# Substitutions in a minibinder for a Clostridium PTS subunit

The target is PTS fructose transporter subunit IIA from Clostridium.

Target sequence: MMNVILAVKGEQAMVGMIITGHGNFASGLLSALKLLLGEPPLVWAVDFSEDQSTDELKENLLKAVSHSEESILILADIKGGSPYNQSVLIKSELTKRNIEVVSGTNLPMLILGALERKDKTVEEVAKQVLVNGKAGIDQFILKTNLQTISDRDDGI

Starting binder sequence: NSDDEARPMTAAEVEAEFEEILEEYRDELDEMEPKYRDLAIQIIRETFETIGASGMSKRNARRWFKRMGKQTVRDFYAESQKEKRRQQ

Structure prediction before any mutation:
């Protein structure tokens, strides 16, 4: 009983994470995250489906925010879409809450956020997920002696 | 010509599209409470700059600009009107 109280107050207090986007973006990414990390606490998905109004979307985002009294990082799919816009509106309206909103969410952002959010501000977590998300975007480029030789032959 | 529509926009063309969206929705933007208007304009500008830097063709970028600009104005206008009614 004493450990449960301490776990709620301090040892398990951490930035909550809300994934949001069009269609099954949020639920799909949360499904992938669960496969990689198990059941991370304080991570929720809010989908914006074809049949929903933006009012319904905002209500669902507010419900997700209410699941925790901690700081919240909202990770949206694209800048300027309704999931992003409604998240910015919520941040601007709930001035007593510490809410940050990021866009361009990918799985590396979620992995880093879930693993590194303890004992950090939501501002710090937002910065870190952006760095890791960008760093995880890359193209495989074959680096061989044949490729180097071909460039020299073209340069004759 | 069609070749001109297939190239990416210049930064000046992106700015012109941004100004066109603001003018198209001037009545809605002017009617918003200042905090909602400022956020909408910020998001529209940042979205246009992101798309403009993407290398997307002028044709596709213009279509995407109009969709995203319209959606952002609608989202913030609706919330600003609700806020005005709460303040009565």
């Amino acid at each position: 009983m004493m450990n449960v109280i301490l776990a709620v107050k301090g040892e398990q207090a951490m930035v909550g994470m809300i994934i949001t986007g069009h269609g099954n973006f949020a639920s799909g990414l949360l499904s992938a995250l669960k496969l990689l990390l198990g059941e991370p606490p304080l991570v929720w998905a809010v989908d914006f489906s074809e049949d929903q109004s933006t009012d319904e979307l905002k209500e669902n985002l507010l419900k997700a925010v209410s699941h925790s009294e901690e700081s919240i990082l909202i990770l949206a799919d694209i800048k300027g879409g309704s999931p992003y816009n409604q998240s910015v509106l919520i941040k601007s309206e709930l001035t007593k809450r510490n809410i940050e909103v990021v866009s361009g969410t990918n799985l590396p952002m979620l992995i880093l956020g879930a693993l590194e959010r303890k004992d950090k501000t939501v501002e710090e977590v937002a910065k870190q997920v952006l760095v890791n998300g960008k760093a995880g975007i890359d193209q495989f480029i074959l680096k061989t002696n044949l490729q180097t030789i071909s460039d020299r032959d073209d340069g004759i | 010509n069609s070749d001109d529509e297939a190239r990416p926009m210049t930064a000046a063309e992106v700015e012109a599209e941004f100004e066109e969206i603001l003018e198209e929705y001037r009545d809605e933007l002017d009617e918003m409470e200042p905090k909602y208007r400022d956020l909408a304009i910020q998001i529209i500008r940042e979205t246009f700059e992101t798309i403009g830097a993407s290398g997307m063709s002028k044709r596709n970028a213009r279509r995407w600009f109009k969709r995203m600009g319209k959606q952002t104005v609608r989202d913030f206008y609706a919330e600003s009107q609700k806020e005005k009614r709460r303040q009565q």

All structures and effects described here are a model's predictions, plausible but unverified by experiment.

## E46M/D75M

Suppose E46M/D75M is claimed to bind better than the template, the best design so far and here the starting binder. Do you agree?

No, it is predicted to bind far worse, and the model cannot place it reliably on the target. In the template, binder E46 only grazes target K79 and Y84, while D75, in the binder's fourth helix, hydrogen-bonds to target S82 and N85. Methionine is a poor replacement for a carboxylate in such bonds, so D75M is the likelier cause, though neither substitution is tested alone.

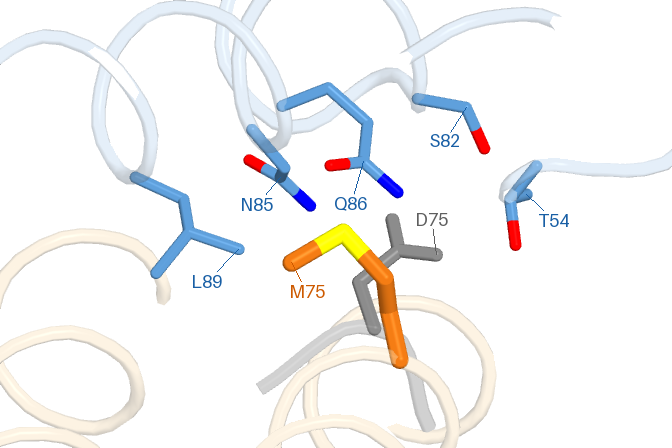
D75M near target S82, N85 and Q86, with the old side chain in gray, the new one in orange and target residues in blue. Dashes in these pictures mark polar contacts in a single prediction; a bond that most other predictions lack is treated as absent in the text.

## T72H

Does T72H make a better binder?

No, the prediction is a far worse one, with no dependable bound arrangement. Binder T72, also in the fourth helix, hydrogen-bonds to the backbone of target G80 and to target N85, against which it rests. A bulky imidazole ring probably cannot reproduce the fit of threonine's short hydroxyl-bearing side chain.

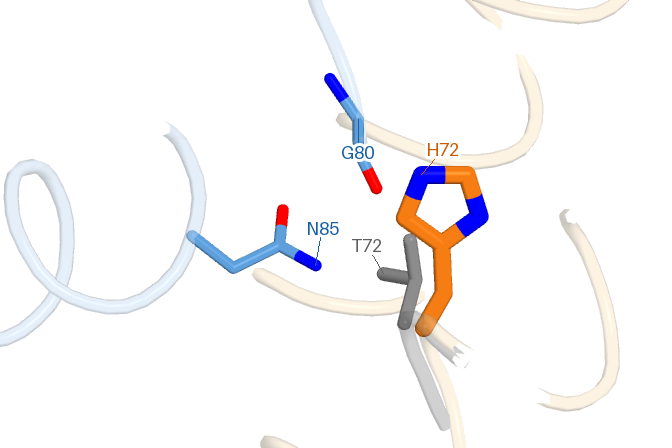
T72H with target G80 and N85.

## Y36F/T47V/E79M

Can Y36F/T47V/E79M be regarded as beneficial for engaging the target?

No, it is modelled as detrimental. In the binder's third helix, F36 keeps tyrosine's contact with target L89, and V47 leans more firmly on target K79, but T50 loses its hydrogen bond to that lysine. Binder M79 escapes glutamate's likely repulsion from target D55 and E93 while giving up a salt bridge to target K58. Binder D75 gains a hydrogen bond to target Q86. These mixed changes do not single out a cause.

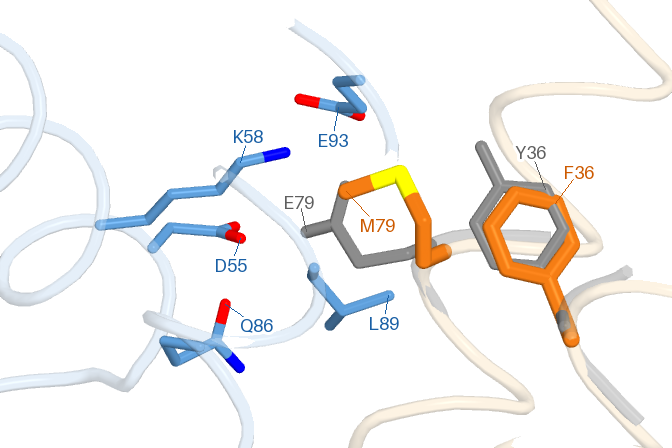
E79M and Y36F with target D55, K58, L89 and E93.

## Q71E/F76I/K82R

Is the Q71E/F76I/K82R candidate predicted to bind more strongly?

No, it appears to bind more weakly. All three positions lie in the binder's fourth helix. R82 preserves the salt bridge to target D55, but E71 lacks glutamine's hydrogen bond to target S82. I76 still meets target L89, yet no longer reaches target N85 as the phenyl ring did. Either loss could outweigh the gains elsewhere, which include binder D75 bonding to target Q86.

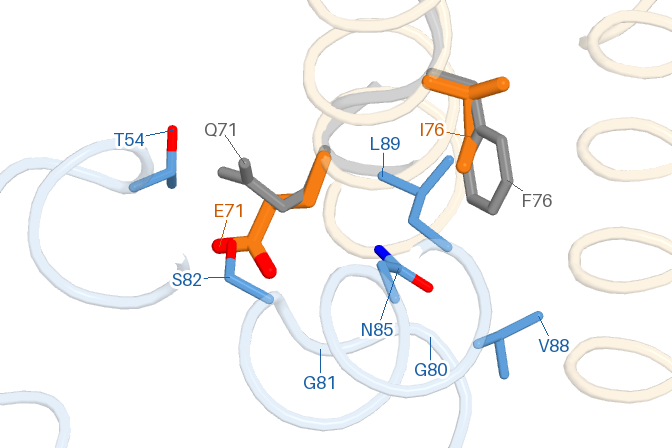
Q71E and F76I with target S82, N85 and L89.

## D38E/K66R/D75E

Should the D38E/K66R/D75E candidate bind more tightly than the template?

No, it is predicted to bind about as tightly, and the template stays. Binder positions 38 and 66 make no lasting contact with the target, before or after. The longer E75 keeps a hydrogen bond to target S82, exchanges the one to N85 for one to Q86, and reaches T54. Binder T72 loses its bond to target G80. The gains and losses seem to cancel.

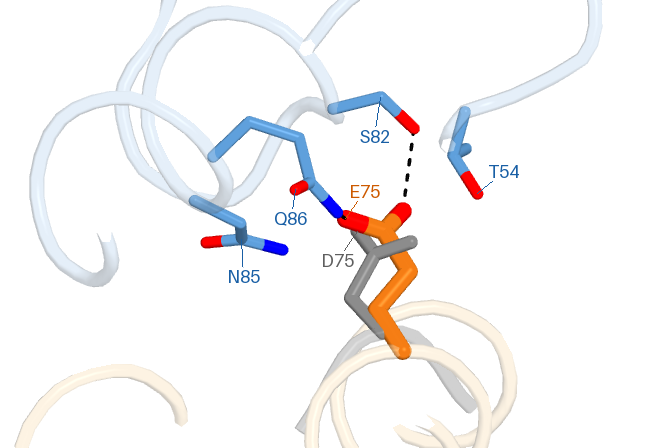
D75E with target T54, S82, N85 and Q86.

## E79A

Would you agree that E79A improves on the template?

Yes, it is predicted to bind better, and it becomes the new template. Binder E79, in the fourth helix, forms a salt bridge with target K58 but lies close to the acidic target residues D55 and E93. Alanine sheds both the attraction and the repulsion while still touching target L89. Binder D75 gains a hydrogen bond to target Q86, and binder T50 loses its bond to target K79. The earlier methionine also removed the charge, albeit alongside other substitutions, so small size may matter too.

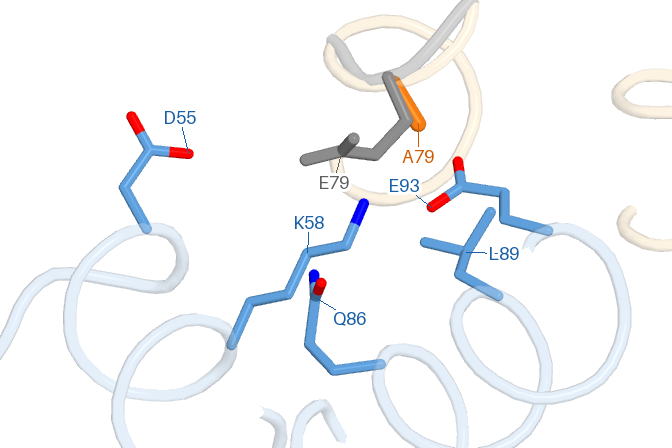
E79A with target D55, K58, L89 and E93.

## E20A/T50S/F76L

Does E20A/T50S/F76L make this a better binder?

No, a worse one is predicted. Binder position 20 stays clear of the target, and S50 skims target K79 much as threonine does. Binder L76, like isoleucine before it, holds target L89 but loses N85, and binder E46 slips off target K79. The repeated loss at N85 suggests that an aliphatic side chain covers this patch less well than a flat ring, though F76L is not isolated.

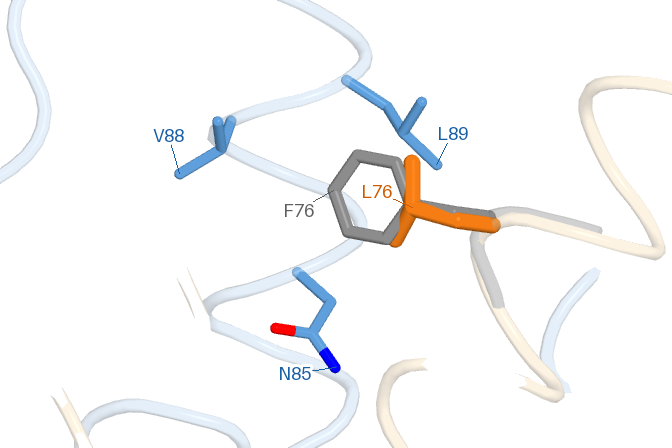
F76L with target N85, V88 and L89.

## Q71H/T72Q

Can Q71H/T72Q be considered helpful for engaging the target?

No, it is predicted to be very harmful. Binder H71 loses glutamine's hydrogen bond to target S82 and finds no stable replacement. Binder Q72 lies against target G80 but makes neither of threonine's bonds, to G80 and N85. The bond from binder D75 to target Q86 also goes. Both new side chains can form hydrogen bonds, so length and geometry probably matter here as much as polarity.

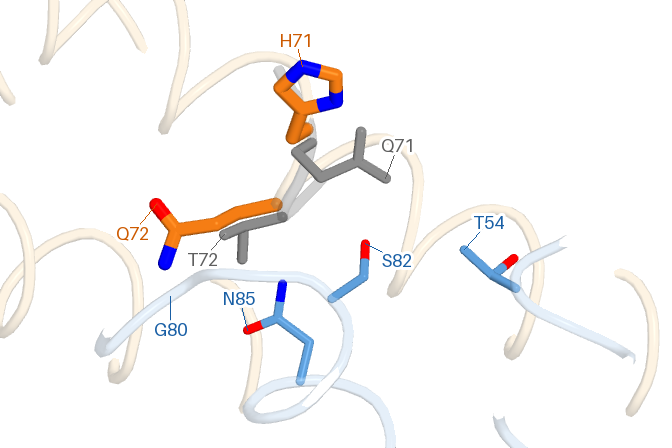
T72Q and Q71H with target G80, S82 and N85.

## I43V/T72L

Is the I43V/T72L candidate expected to bind more strongly?

No, it is expected to bind more weakly. Binder I43, in the third helix, spans target Y84 and V88, whereas the shorter valine reaches only Y84. Binder L72 sits against target G80 and N85 but cannot hydrogen-bond through its side chain. Both losses may contribute, and new contacts from binder Y36 to target E93 and binder T50 to target K79 apparently do not compensate.

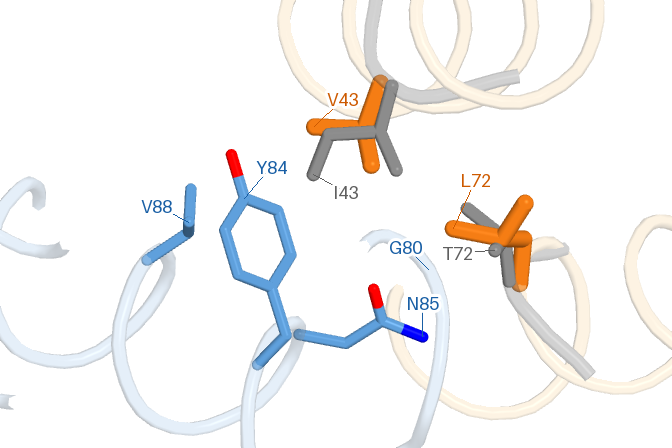
I43V and T72L with target G80, Y84, N85 and V88.

## F76E/A79D

Should F76E/A79D give tighter binding than the template?

No, predicted binding is far looser, and the model settles on no trustworthy complex. Binder F76 and A79 both rest on the hydrophobic target L89, with F76 also covering N85. Carboxylates in their place would probably be costly to bury, and would bring negative charge toward target E93.

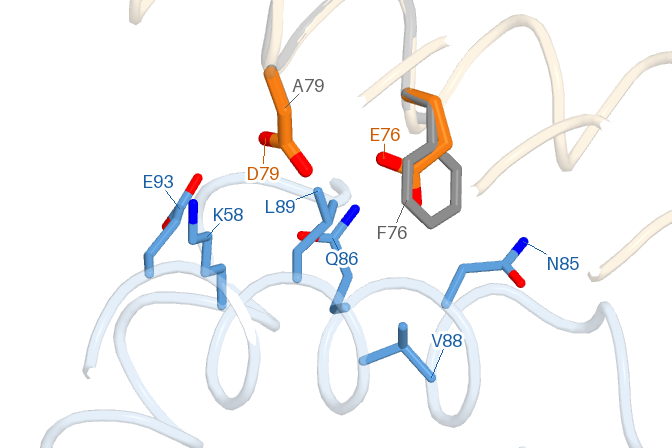
F76E and A79D, laid onto the template's pose, with target K58, N85, L89 and E93.

## T47I/W64Y/F76W

Suppose T47I/W64Y/F76W is said to outperform the template. Do you agree?

No, it is predicted to bind far worse. Binder I47 and E46 engage target K79 more closely, and Y64 brushes target I78 as tryptophan does. Binder W76 contacts target V88 and L89 but leaves N85. Around it, binder L39 loses target V88, T72 no longer rests on N85, and D75 loses its bond to Q86. The larger indole may wedge the surfaces apart, although the other substitutions could share the blame.

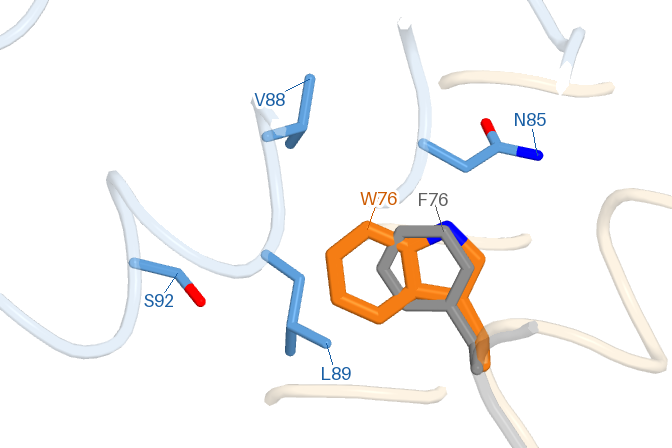
F76W with target N85, V88, L89 and S92.

## E46D/A79D

Does E46D/A79D make a better binder?

No, it is modelled as a worse one. The shorter binder D46 keeps only a faint contact with target K79, though binder T50 regains its bond there. Binder D79 restores the salt bridge to target K58, together with the closeness to acidic target D55 and E93. The result fits the idea that an acid at binder position 79 costs more than it earns, although E46D may contribute.

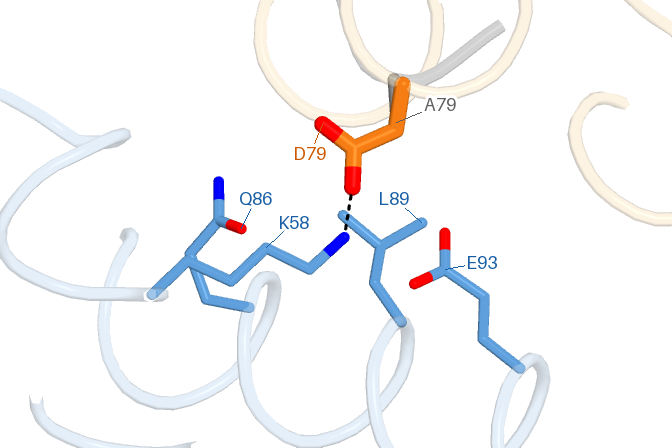
A79D with target K58, L89 and E93.

## E33L/M68L

Can E33L/M68L be regarded as beneficial for engaging the target?

Yes, it is predicted to be beneficial, and both substitutions enter the template. Binder position 33 is in a loop and has no persistent target contact as either residue. In the fourth helix, M68 rests on target I78 and G80, while leucine only skims the target loop from I78 to G81. Binder T50 recovers its hydrogen bond to target K79 as binder E46 moves away, but that exchange also occurs in weaker candidates. The contacts do not explain the gain.

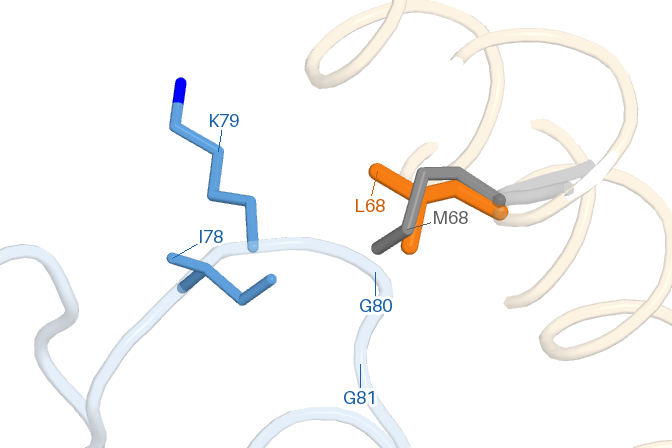
M68L with target I78, K79, G80 and G81.

## E31Q/T50D/F65M

Is the E31Q/T50D/F65M candidate predicted to bind more strongly?

Yes, it appears to, and all three substitutions join the template. Binder positions 31 and 65 have no regular target contact. At binder position 50, in the third helix, a hydrogen bond to target K79 becomes a salt bridge, pairing the lysine with an opposite charge. Binder W64 also settles against target I78. The salt bridge is a plausible source of the gain, but T50D is not tested alone.

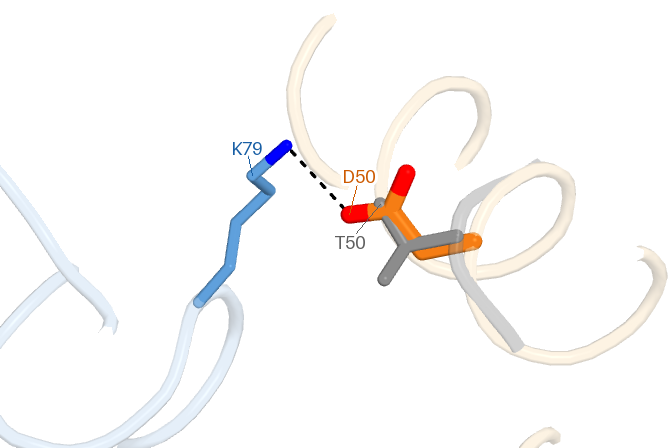
T50D with target K79.

## F76S

Should F76S bind more tightly than the template?

No, it is predicted to bind much less tightly. Binder F76 now covers target N85, V88 and L89, whereas serine hardly reaches even L89. This lone substitution shows the position's importance in the model, probably because a small polar side chain leaves a largely hydrophobic patch uncovered.

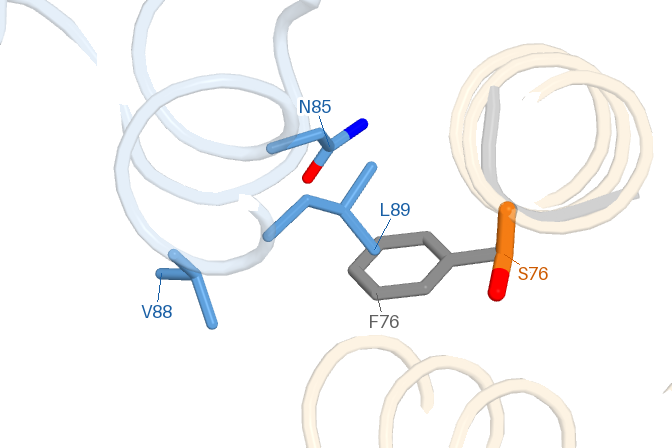
F76S with target N85, V88 and L89.

## A79L

Would you agree that A79L improves on the template?

No, it is predicted to bind far worse. Binder L79 touches target L89 just as alanine does, but its neighbors suffer: Y36 loses target E93, D75 its bond to target Q86, and F76 its contact with target V88. Leucine is uncharged, so the likely problem is bulk pushing the binder out of its close fit.

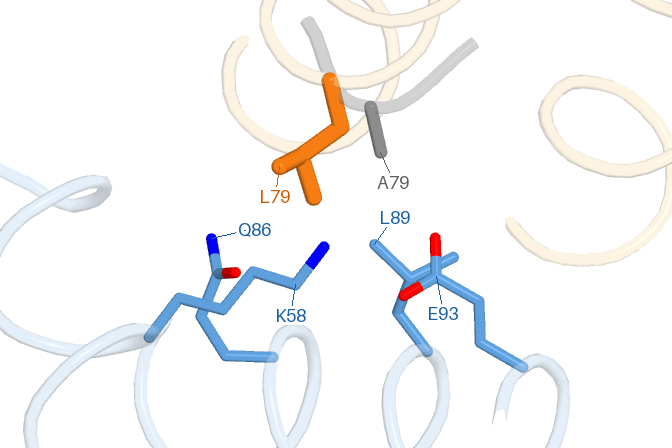
A79L with target K58, Q86, L89 and E93.

## L68F/D75G

Does L68F/D75G make this a better binder?

No, the prediction is a far worse one, without a reliable placement on the target. Glycine removes binder D75's hydrogen bonds to target S82, N85 and Q86, and tends to destabilize helices. Phenylalanine at binder position 68 may also crowd the target loop from I78 to G81, which leucine only grazes. Their effects cannot be separated.

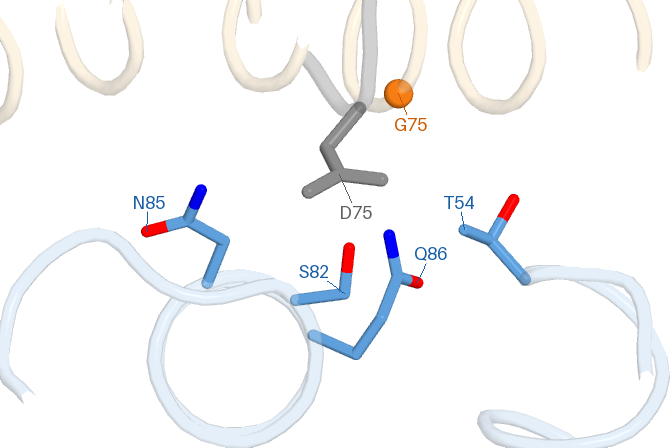
D75G with target T54, S82, N85 and Q86.

## What the target wants from a binder

The best design carries E31Q/E33L/T50D/F65M/M68L/E79A. It is predicted to bind far better than the starting binder, with a confidently modelled interface.

Final binder sequence: NSDDEARPMTAAEVEAEFEEILEEYRDELDQMLPKYRDLAIQIIRETFEDIGASGMSKRNARRWMKRLGKQTVRDFYAASQKEKRRQQ

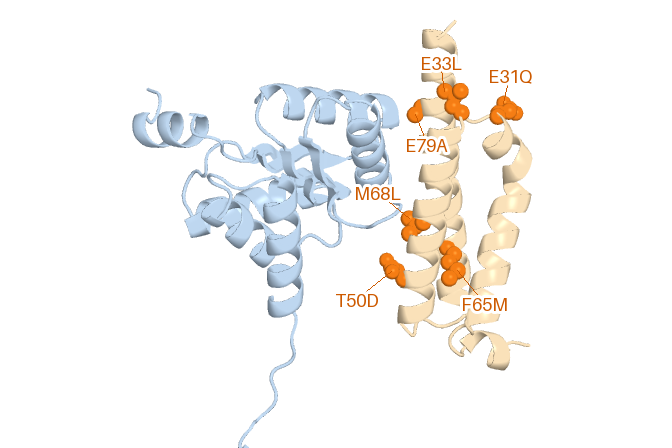
The final complex, with the target in pale blue, the binder in pale orange and the side chains that differ from the start as orange spheres.

The predictions favor a precise polar core on the binder's fourth helix: Q71 bonding to target S82, T72 to target G80 and N85, and a carboxylate at 75 facing target S82, N85 and Q86. Aspartate serves at 75, and glutamate appears tolerated.

Beside this core, they favor hydrophobic cover of target Y84, V88 and L89 by binder Y36, L39, I43 and especially F76, with a small, uncharged alanine at binder position 79. At the edges, the favored design pairs binder D50 with target K79 and binder K82 with target D55, and lays W64 against target I78.

The predictions argue against larger side chains at binder position 72, removing the acid at 75, replacing phenylalanine at 76, and either bulk or negative charge at 79. Single substitutions support this only for T72H, F76S, A79L and E79A, while the rest is inferred from combinations.